Researcher: The target is a DUF2969 domain-containing protein from Liquorilactobacillus: MSKKEKNIEVVEEEKSLNGQTILELKIAEKILGQIIPDGQRFQAVFPDKSIFRTVSQKEAVNLLLRNYHLHRLD

The starting antibody Fv, with heavy chain (HC) and light chain (LC) each numbered sequentially, is: VH: QVQLQESGPGLVKPSETLSLTCAVSGHSLSIFVHFGWIRQPPGRGLEWIGSINVTGTTNTNPSLKSRATISVDTSKNQFSLKLNSVTAADTAVYYCARTRKIPESFAYWGQGTLVTVSS VL: DIQLTQSPSFLSASVGDRVTIICRASQGDIDDTAWYQQKPGKAPKLLIYADEYHGSGVPSRFSGSGSGTEFTLTISSLQPEDFATYYCQQDYDYPITFGQGTKVEIK

A model of the two together, with the target as the first chain:
């Protein structure tokens, strides 16, 4: 089955939430979630509001991107 | 738009210190990005030297760790590289770059500056 | 250190061709790769990051895929502006490393 070529570009938007700068990730206007600094750690916040604490920003980003990848295959 | 510009001497004598500064403009001082130095010897591939964030946390290529110092001056929107005890092997185009907010993929690059190490 | 080896090192192709460049890691289960395009005298331009996502303004004919130790950049229909050198990068483990490059030349 052939796939249509498409650009998959992640929109990286900084927002203020309760006085704290957070990072929101979107693809094609769909929110993947937010990344919230938590001292030396990070929180990945999913669209369903579930929260995963990670050691690094890279880990938090990968959780959100992996979740998008899995749901895209659905 | 984010723009980066390298500056520093184009000619450095062997055994001396290579010193470069990257000026950053266009809303790039974010806690979510890293700034990196990458070099490319003429006709050769790319080598990551190291990266720094706005809080001063650094990661440096182990092959250069004893000689390389990366620093940031947030009041001037600048970050810098010092590379001690240079030899001809350090002759390269030096790029400064900034990641996306998804780290370690460098989306914004300076134009590069050639540094030649020669007597 | 994770060494990246690109295949091929040189590729001669025509406009309209489908081009595939392979990047193999010496070790690890690499899941954070990027691809860059570089033209003579210019800085690298980010094409693909986090394996499959496009950099800003990157045409849809560029795609990335892969898993484990093998990653692929595909250009579905080569255009005149695509003749350049391509580099893969990993950021799975420090130090950040790049492949040796693949030069795509006009046939």
């Amino acid at each position: 089955m052939s796939k249509k070529e498409k650009n998959i570009e992640v929109v990286e938007e900084e927002k203020s939430l309760n006085g704290q700068t957070i990072l929101e990730l979107k693809i094609a206007e769909k929110i993947l979630g937010q990344i919230i600094p938590d001292g030396q750690r990070f929180q990945a916040v999913f669209p369903d509001k579930s929260i995963f604490r990670t050691v690094s920003q890279k880990e938090a980003v990968n959780l959100l991107l992996r979740n998008y990848h899995l749901h895209r295959l659905d | 738009q984010v723009q980066l510009q390298e500056s520093g001497p184009g000619l450095v004598k062997p055994s001396e210190t290579l010193s470069l500064t990257c000026a950053v403009s266009g809303h790039s001082l974010s806690i979510f990005v890293h700034f990196g130095w990458i070099r490319q010897p003429p006709g050769r591939g790319l080598e990551w030297i190291g990266s720094i964030n706005v809080t001063g946390t650094t990661n440096t290529n182990p092959s250069l760790k004893s000689r390389a110092t990366i620093s940031v001056d947030t009041s001037k929107n600048q970050f810098s590289l010092k590379l001690n005890s240079v030899t001809a092997a350090d002759t390269a185009v030096y790029y400064c770059a900034r990641t996306r907010k998804i780290p370690e993929s460098f989306a914004y690059w300076g134009q590069g500056t050639l540094v030649t190490v020669s007597s | 250190d994770i060494q990246l080896t690109q295949s091929p090192s040189f590729l001669s192709a025509s406009v309209g061709d489908r081009v595939t460049i392979i990047c193999r890691a010496s070790q690890g289960d690499i899941d954070d790769t990027a691809w860059y395009q570089q033209k003579p005298g210019k800085a690298p331009k980010l094409l693909i990051y986090a394996d499959e996502y496009h950099g800003s303004g990157v045409p849809s004919r560029f795609s990335g895929s892969g898993s484990g130790t093998e990653f692929t950049l595909t250009i579905s229909s080569l255009q005149p502006e695509d003749f350049a050198t391509y580099y893969c990068q990993q950021d799975y483990d420090y130090p950040i490393t790049f492949g040796q490059g693949t030069k795509v030349e006009i046939k």

How does it sit?

Modeller: HC CDR3 lies along the target strand carrying Glu12 and Glu14, with HC Phe32 nearby. LC CDR2 and adjoining framework meet target residues 5 to 10 and the helix bearing Leu65, while LC CDR3 reaches Lys58 on that helix. Every structure and every gain, loss or tie here is computed, not measured.

Researcher: The first step is LC Asp32Phe in CDR1, where the aspartate grazes target Lys58 and Asn62. True or false: it favors binding.

Modeller: True, as predicted. The ring packs against target Lys58, Val61, Asn62 and Leu65, probably covering greasy helix surface that suits a carboxylate poorly. This becomes the working design.

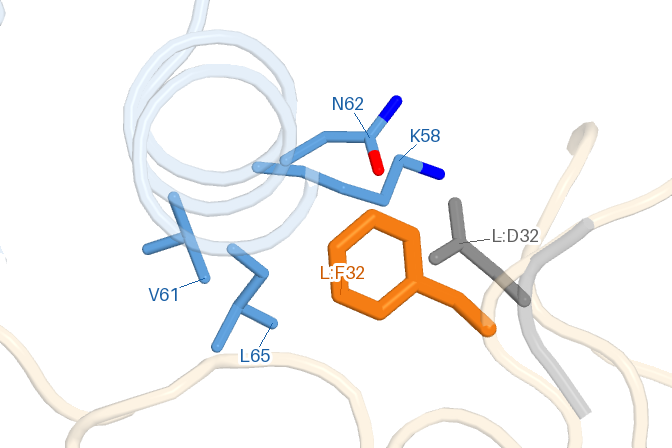
LC Asp32Phe beside target Lys58, Val61, Asn62 and Leu65, with the old side chain gray, the new orange and target residues blue. Dashes in these pictures mark polar contacts in a single prediction; the text goes by what most predictions agree on, which may be fewer bonds.

Researcher: HC Phe32, in CDR1, nestles among target Glu14, Thr21, Ile22, Leu23, Pro37 and Gln57. Does Phe32Arg favor binding or disfavor it?

Modeller: It strongly disfavors predicted binding, and no reliable pose emerges. This largely nonpolar patch probably accommodates a charge badly.

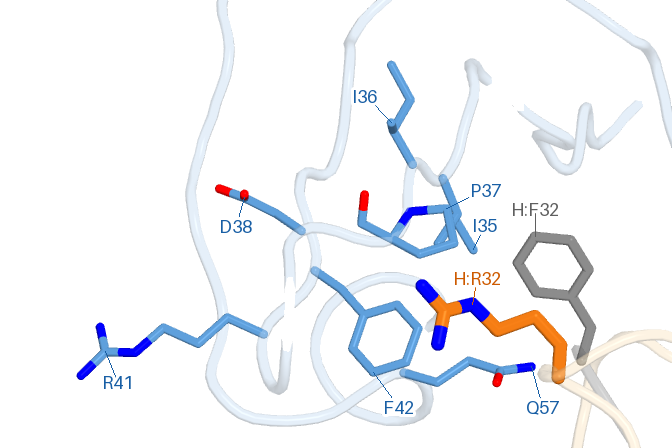
HC Phe32Arg, laid onto the earlier pose, near target Ile35, Pro37 and Gln57.

Researcher: Framework LC Tyr49 rests on target Val10 and hydrogen-bonds to its backbone. Is Tyr49Leu likely to hurt?

Modeller: Yes, badly, in the prediction. Leucine keeps no stable contact, and HC Pro103 and LC Phe32 each lose a contact with the target helix. Tyrosine's reach and hydroxyl may steady the whole arrangement.

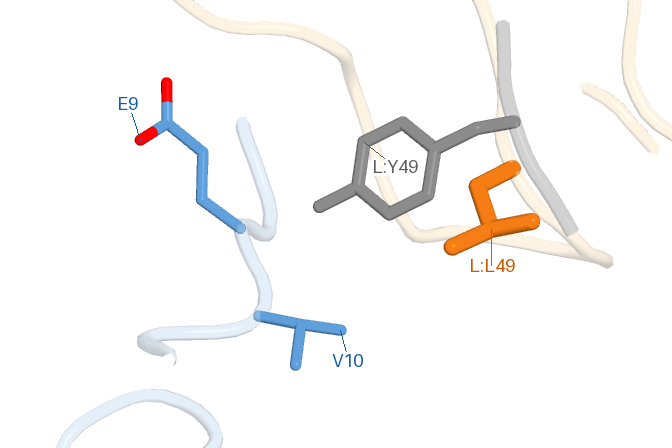
LC Tyr49Leu near target Glu9 and Val10.

Researcher: In the working design, LC Glu52 in CDR2 only brushes target His69. Does binding survive Glu52Ile intact?

Modeller: Yes, it is predicted to stay about level. Isoleucine also just brushes His69, suggesting a peripheral position, though HC Pro103 slips off target Lys58. The mutation is not kept.

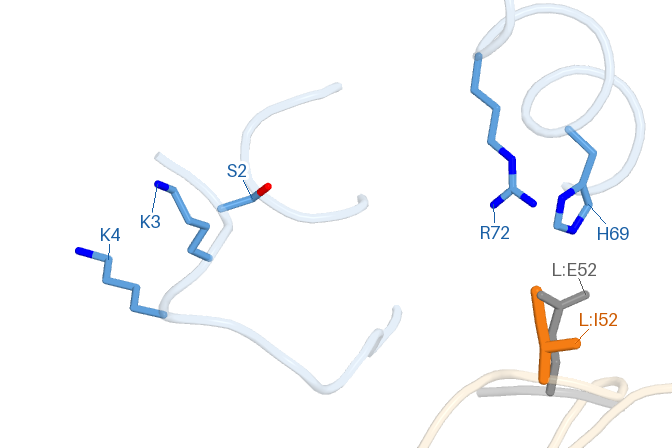
LC Glu52Ile near target His69 and Arg72.

Researcher: HC Pro103, in CDR3, leans on target Gln57 and Lys58. True or false: Pro103Ser favors binding.

Modeller: True, with a large predicted gain, and it joins the working design. The contacts don't explain this: serine has no lasting partner, and LC Tyr92 loses its backbone bond to target Lys58. Perhaps removing proline lets the loop settle better.

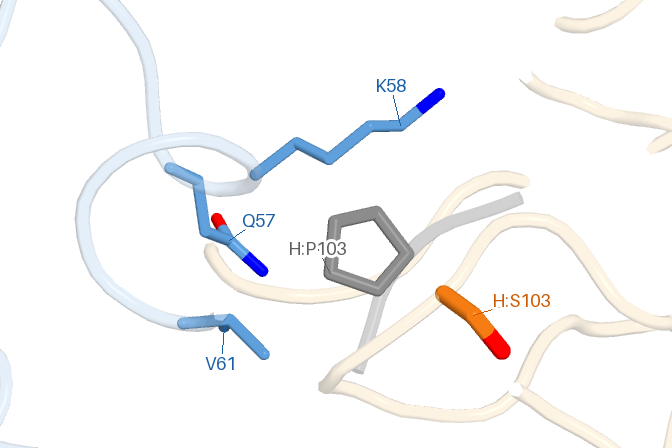
HC Pro103Ser near target Gln57, Lys58 and Val61.

Researcher: LC Tyr53 covers target Ile8, Val10, Ile27 and Leu65 and hydrogen-bonds to His69. LC Asp91, in CDR3, holds target Lys58 by a salt bridge and a backbone bond. Which way does Tyr53Phe/Asp91Gly push binding?

Modeller: Neither way, the prediction suggests, so the working design stands. The His69 bond and salt bridge go, but the ring packing and backbone bond remain, and LC Tyr92 regains its bond to target Lys58. Those polar side-chain contacts may be dispensable, or the changes may offset each other.

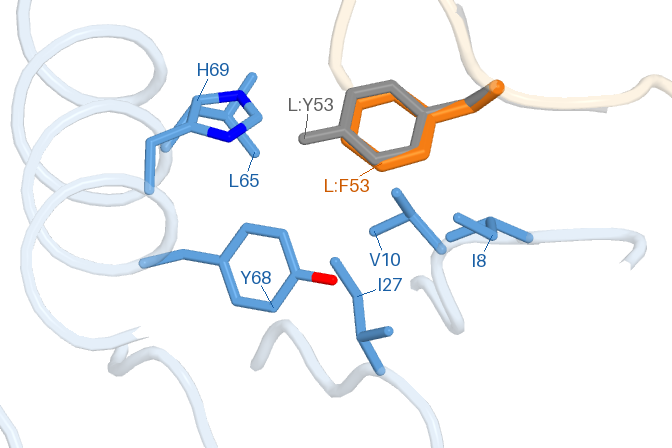
LC Tyr53Phe among target Ile8, Val10, Ile27, Leu65 and His69.

Researcher: HC Ser30, in CDR1, hydrogen-bonds to target Glu14. Would Ser30Tyr harm the interaction?

Modeller: Yes, predicted binding drops. Tyrosine lies against Glu14 and the next two HC residues gain backbone bonds to it, but HC Lys101 loses its salt bridge there. Bulk may disturb the arrangement around this glutamate.

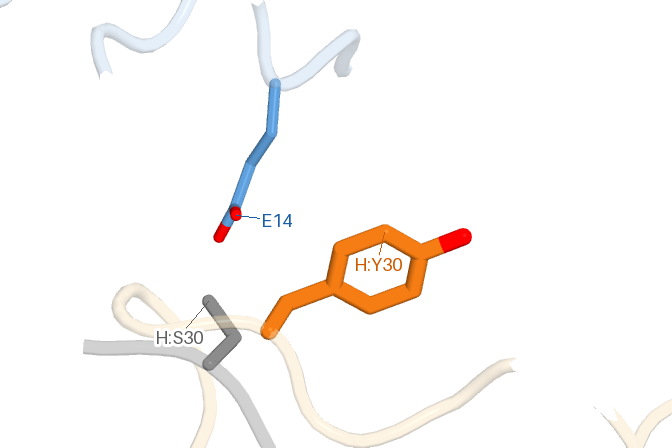
HC Ser30Tyr beside target Glu14.

Researcher: HC Lys101 itself packs against target Glu12, Glu14 and Leu23, and its backbone bonds to Glu12 and Gln57. Does binding withstand Lys101Gln?

Modeller: No, it is predicted to weaken. The backbone bonds persist, but the Glu14 salt bridge becomes an ordinary hydrogen bond. This acidic strand probably prefers a positive partner.

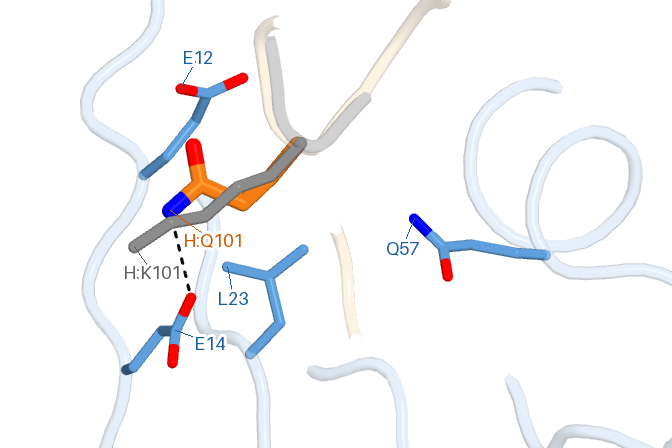
HC Lys101Gln among target Glu12, Glu14, Leu23 and Gln57.

Researcher: Next, that lysine changes along with LC Phe32, now lying on target Lys58, Val61 and Asn62. True or false: HC Lys101Ser/LC Phe32Leu favors binding.

Modeller: False; predicted binding falls. Serine hydrogen-bonds to target Glu12 but loses Glu14, and leucine retains only Lys58. Lost charge and lost coverage could both contribute.

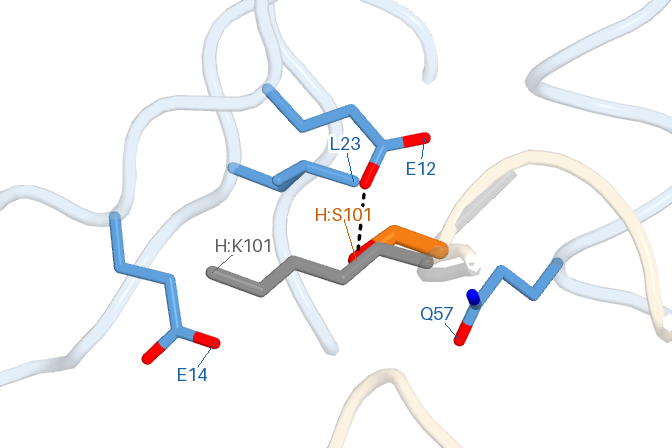
HC Lys101Ser among target Glu12, Glu14, Leu23 and Gln57.

Researcher: At that same helix contact, does LC Phe32Tyr help or hinder?

Modeller: Neither, by the prediction, and phenylalanine stays. Tyrosine keeps the packing and adds a hydrogen bond to target Asn62, so the ring seems to be what counts.

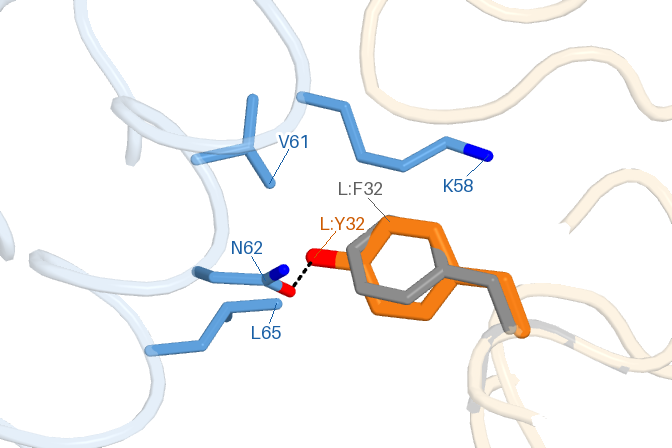
LC Phe32Tyr beside target Lys58, Val61, Asn62 and Leu65.

Researcher: Back at HC Ser30 and its bond to target Glu14, is Ser30Arg likely to hurt?

Modeller: Yes, binding is expected to weaken, despite a new salt bridge to Glu14. The contacts leave this unexplained, but with tyrosine also worse, a small residue seems preferred.

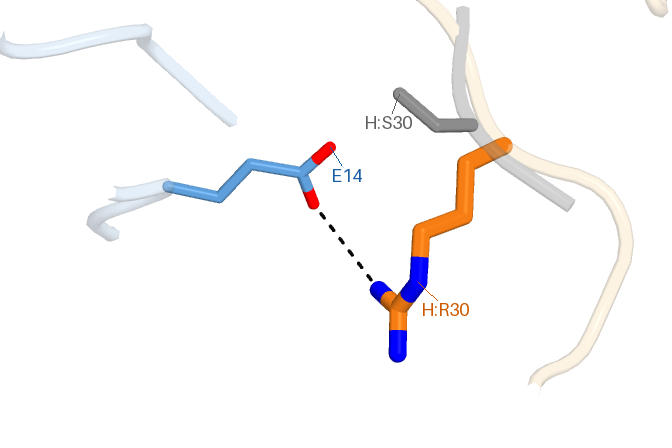
HC Ser30Arg beside target Glu14.

Researcher: HC Ile102, in CDR3, sits against target Val10, Glu12, Leu25 and Val61, with a backbone bond to Glu12. Does binding come through Ile102Tyr intact?

Modeller: No, the prediction is far worse, without a trustworthy pose. The ring may be too big for this space between strand and helix.

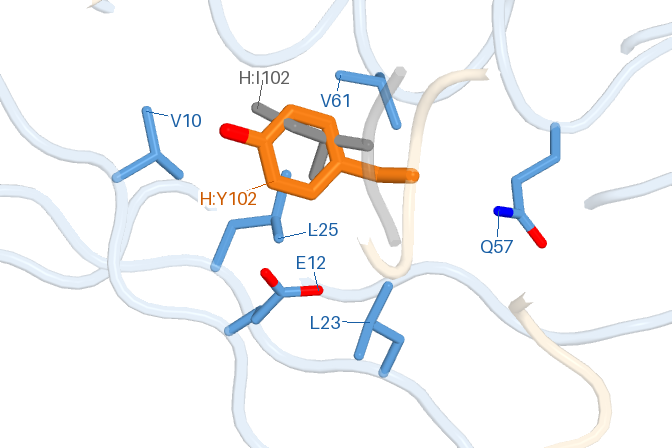
HC Ile102Tyr near target Val10, Glu12, Leu25 and Val61.

Researcher: LC Ile30 has no settled contact, and LC Tyr92 skims target Lys58. True or false: Ile30Ala/Tyr92Asp favors binding.

Modeller: False; predicted binding is essentially unaffected, and neither is kept. Alanine stays clear and aspartate only skims Lys58, so both side chains appear marginal.

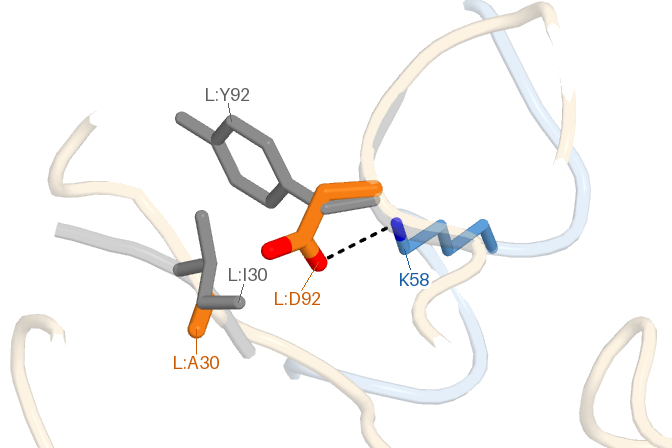
LC Ile30Ala/Tyr92Asp with target Lys58.

Researcher: HC Arg100 salt-bridges to target Glu12 and bonds to the Val10 backbone, while LC Glu52 now hydrogen-bonds to target His69. Does HC Arg100His/LC Glu52Tyr favor binding or disfavor it?

Modeller: It heavily disfavors predicted binding. Histidine hydrogen-bonds to Glu12 but loses the salt bridge and Val10, and tyrosine finds no partner. HC Lys101 and Ile102 also lose their backbone bonds to Glu12. Arginine may hold the loop in register, though neither mutation is isolated.

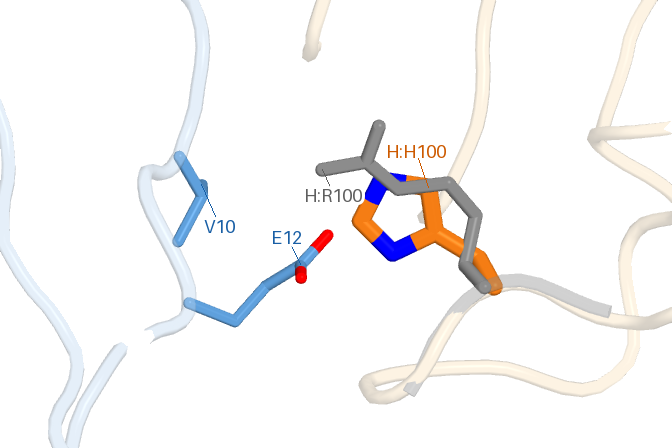
HC Arg100His beside target Val10 and Glu12.

Researcher: Would HC Arg100Ala/Ile102Trp, changing two residues that grip target Val10 and Glu12, damage the interaction?

Modeller: Yes, severely, as modelled. Alanine hardly reaches Glu12, although HC Arg98 picks up a salt bridge to it. Tryptophan extends to target Leu65 but loses the backbone bond to Glu12, and LC Phe32 leaves target Val61. Crowding and the missing arginine are both plausible causes.

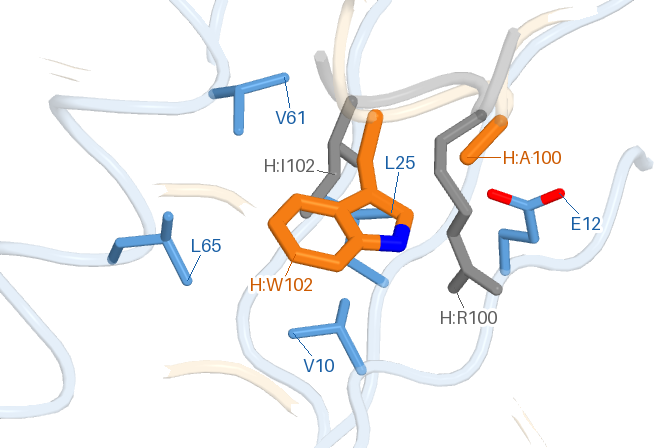
HC Arg100Ala/Ile102Trp near target Val10, Glu12, Leu25, Val61 and Leu65.

Researcher: With HC Ile102 between strand and helix, and LC Glu52 bonded to target His69, does binding survive HC Ile102Val/LC Glu52Ile?

Modeller: Yes, and it is predicted to improve, so both are kept. Valine gives up target Val10 but retains Leu25, Val61 and the Glu12 backbone bond, while isoleucine merely brushes His69. Glu52Ile alone was neutral in an earlier design, hinting that valine fits more comfortably, but valine is never tested alone.

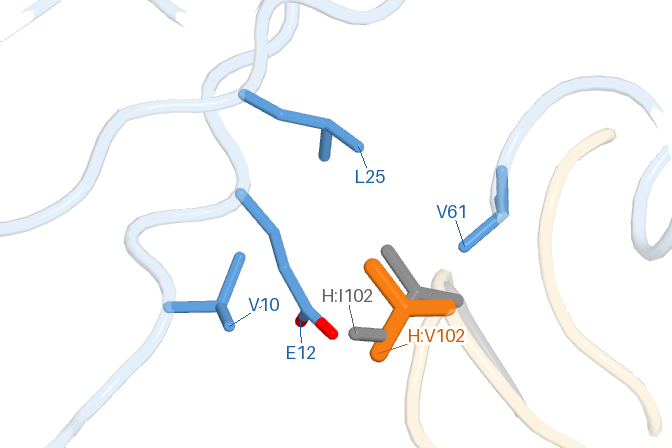
HC Ile102Val among target Val10, Glu12, Leu25 and Val61.

Researcher: Which design is best overall?

Modeller: That one, carrying HC Ile102Val/Pro103Ser and LC Asp32Phe/Glu52Ile. It has a confidently modelled interface and far better predicted binding than the start: VH: QVQLQESGPGLVKPSETLSLTCAVSGHSLSIFVHFGWIRQPPGRGLEWIGSINVTGTTNTNPSLKSRATISVDTSKNQFSLKLNSVTAADTAVYYCARTRKVSESFAYWGQGTLVTVSS VL: DIQLTQSPSFLSASVGDRVTIICRASQGDIDFTAWYQQKPGKAPKLLIYADIYHGSGVPSRFSGSGSGTEFTLTISSLQPEDFATYYCQQDYDYPITFGQGTKVEIK

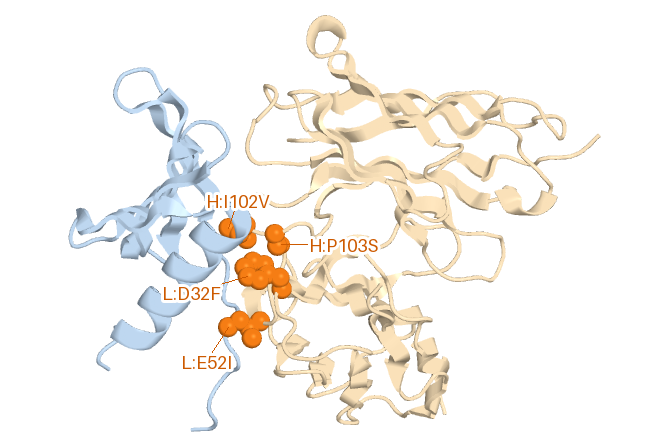
The final complex, target pale blue and binder pale orange, with side chains that differ from the start as orange spheres.

Researcher: So what does this target want?

Modeller: The predictions favor long, positive side chains at HC 100 and 101 facing target Glu12 and Glu14, with CDR3's backbone bonded to that strand. Next to them they favor a compact aliphatic at HC 102, serine over proline at HC 103, and a small serine at HC 30. Aromatics carry much of the rest: HC Phe32 by target Leu23 and Pro37, phenylalanine or tyrosine at LC 32 on the helix, LC Tyr49 on target Val10, and a ring at LC 53 over target Ile8, Ile27 and Leu65.

They argue against arginine at HC 32, bulk at HC 30 or 102, leucine at LC 49, and removing CDR3's positive charges. An extra hydrogen bond or salt bridge does not by itself promise better predicted binding.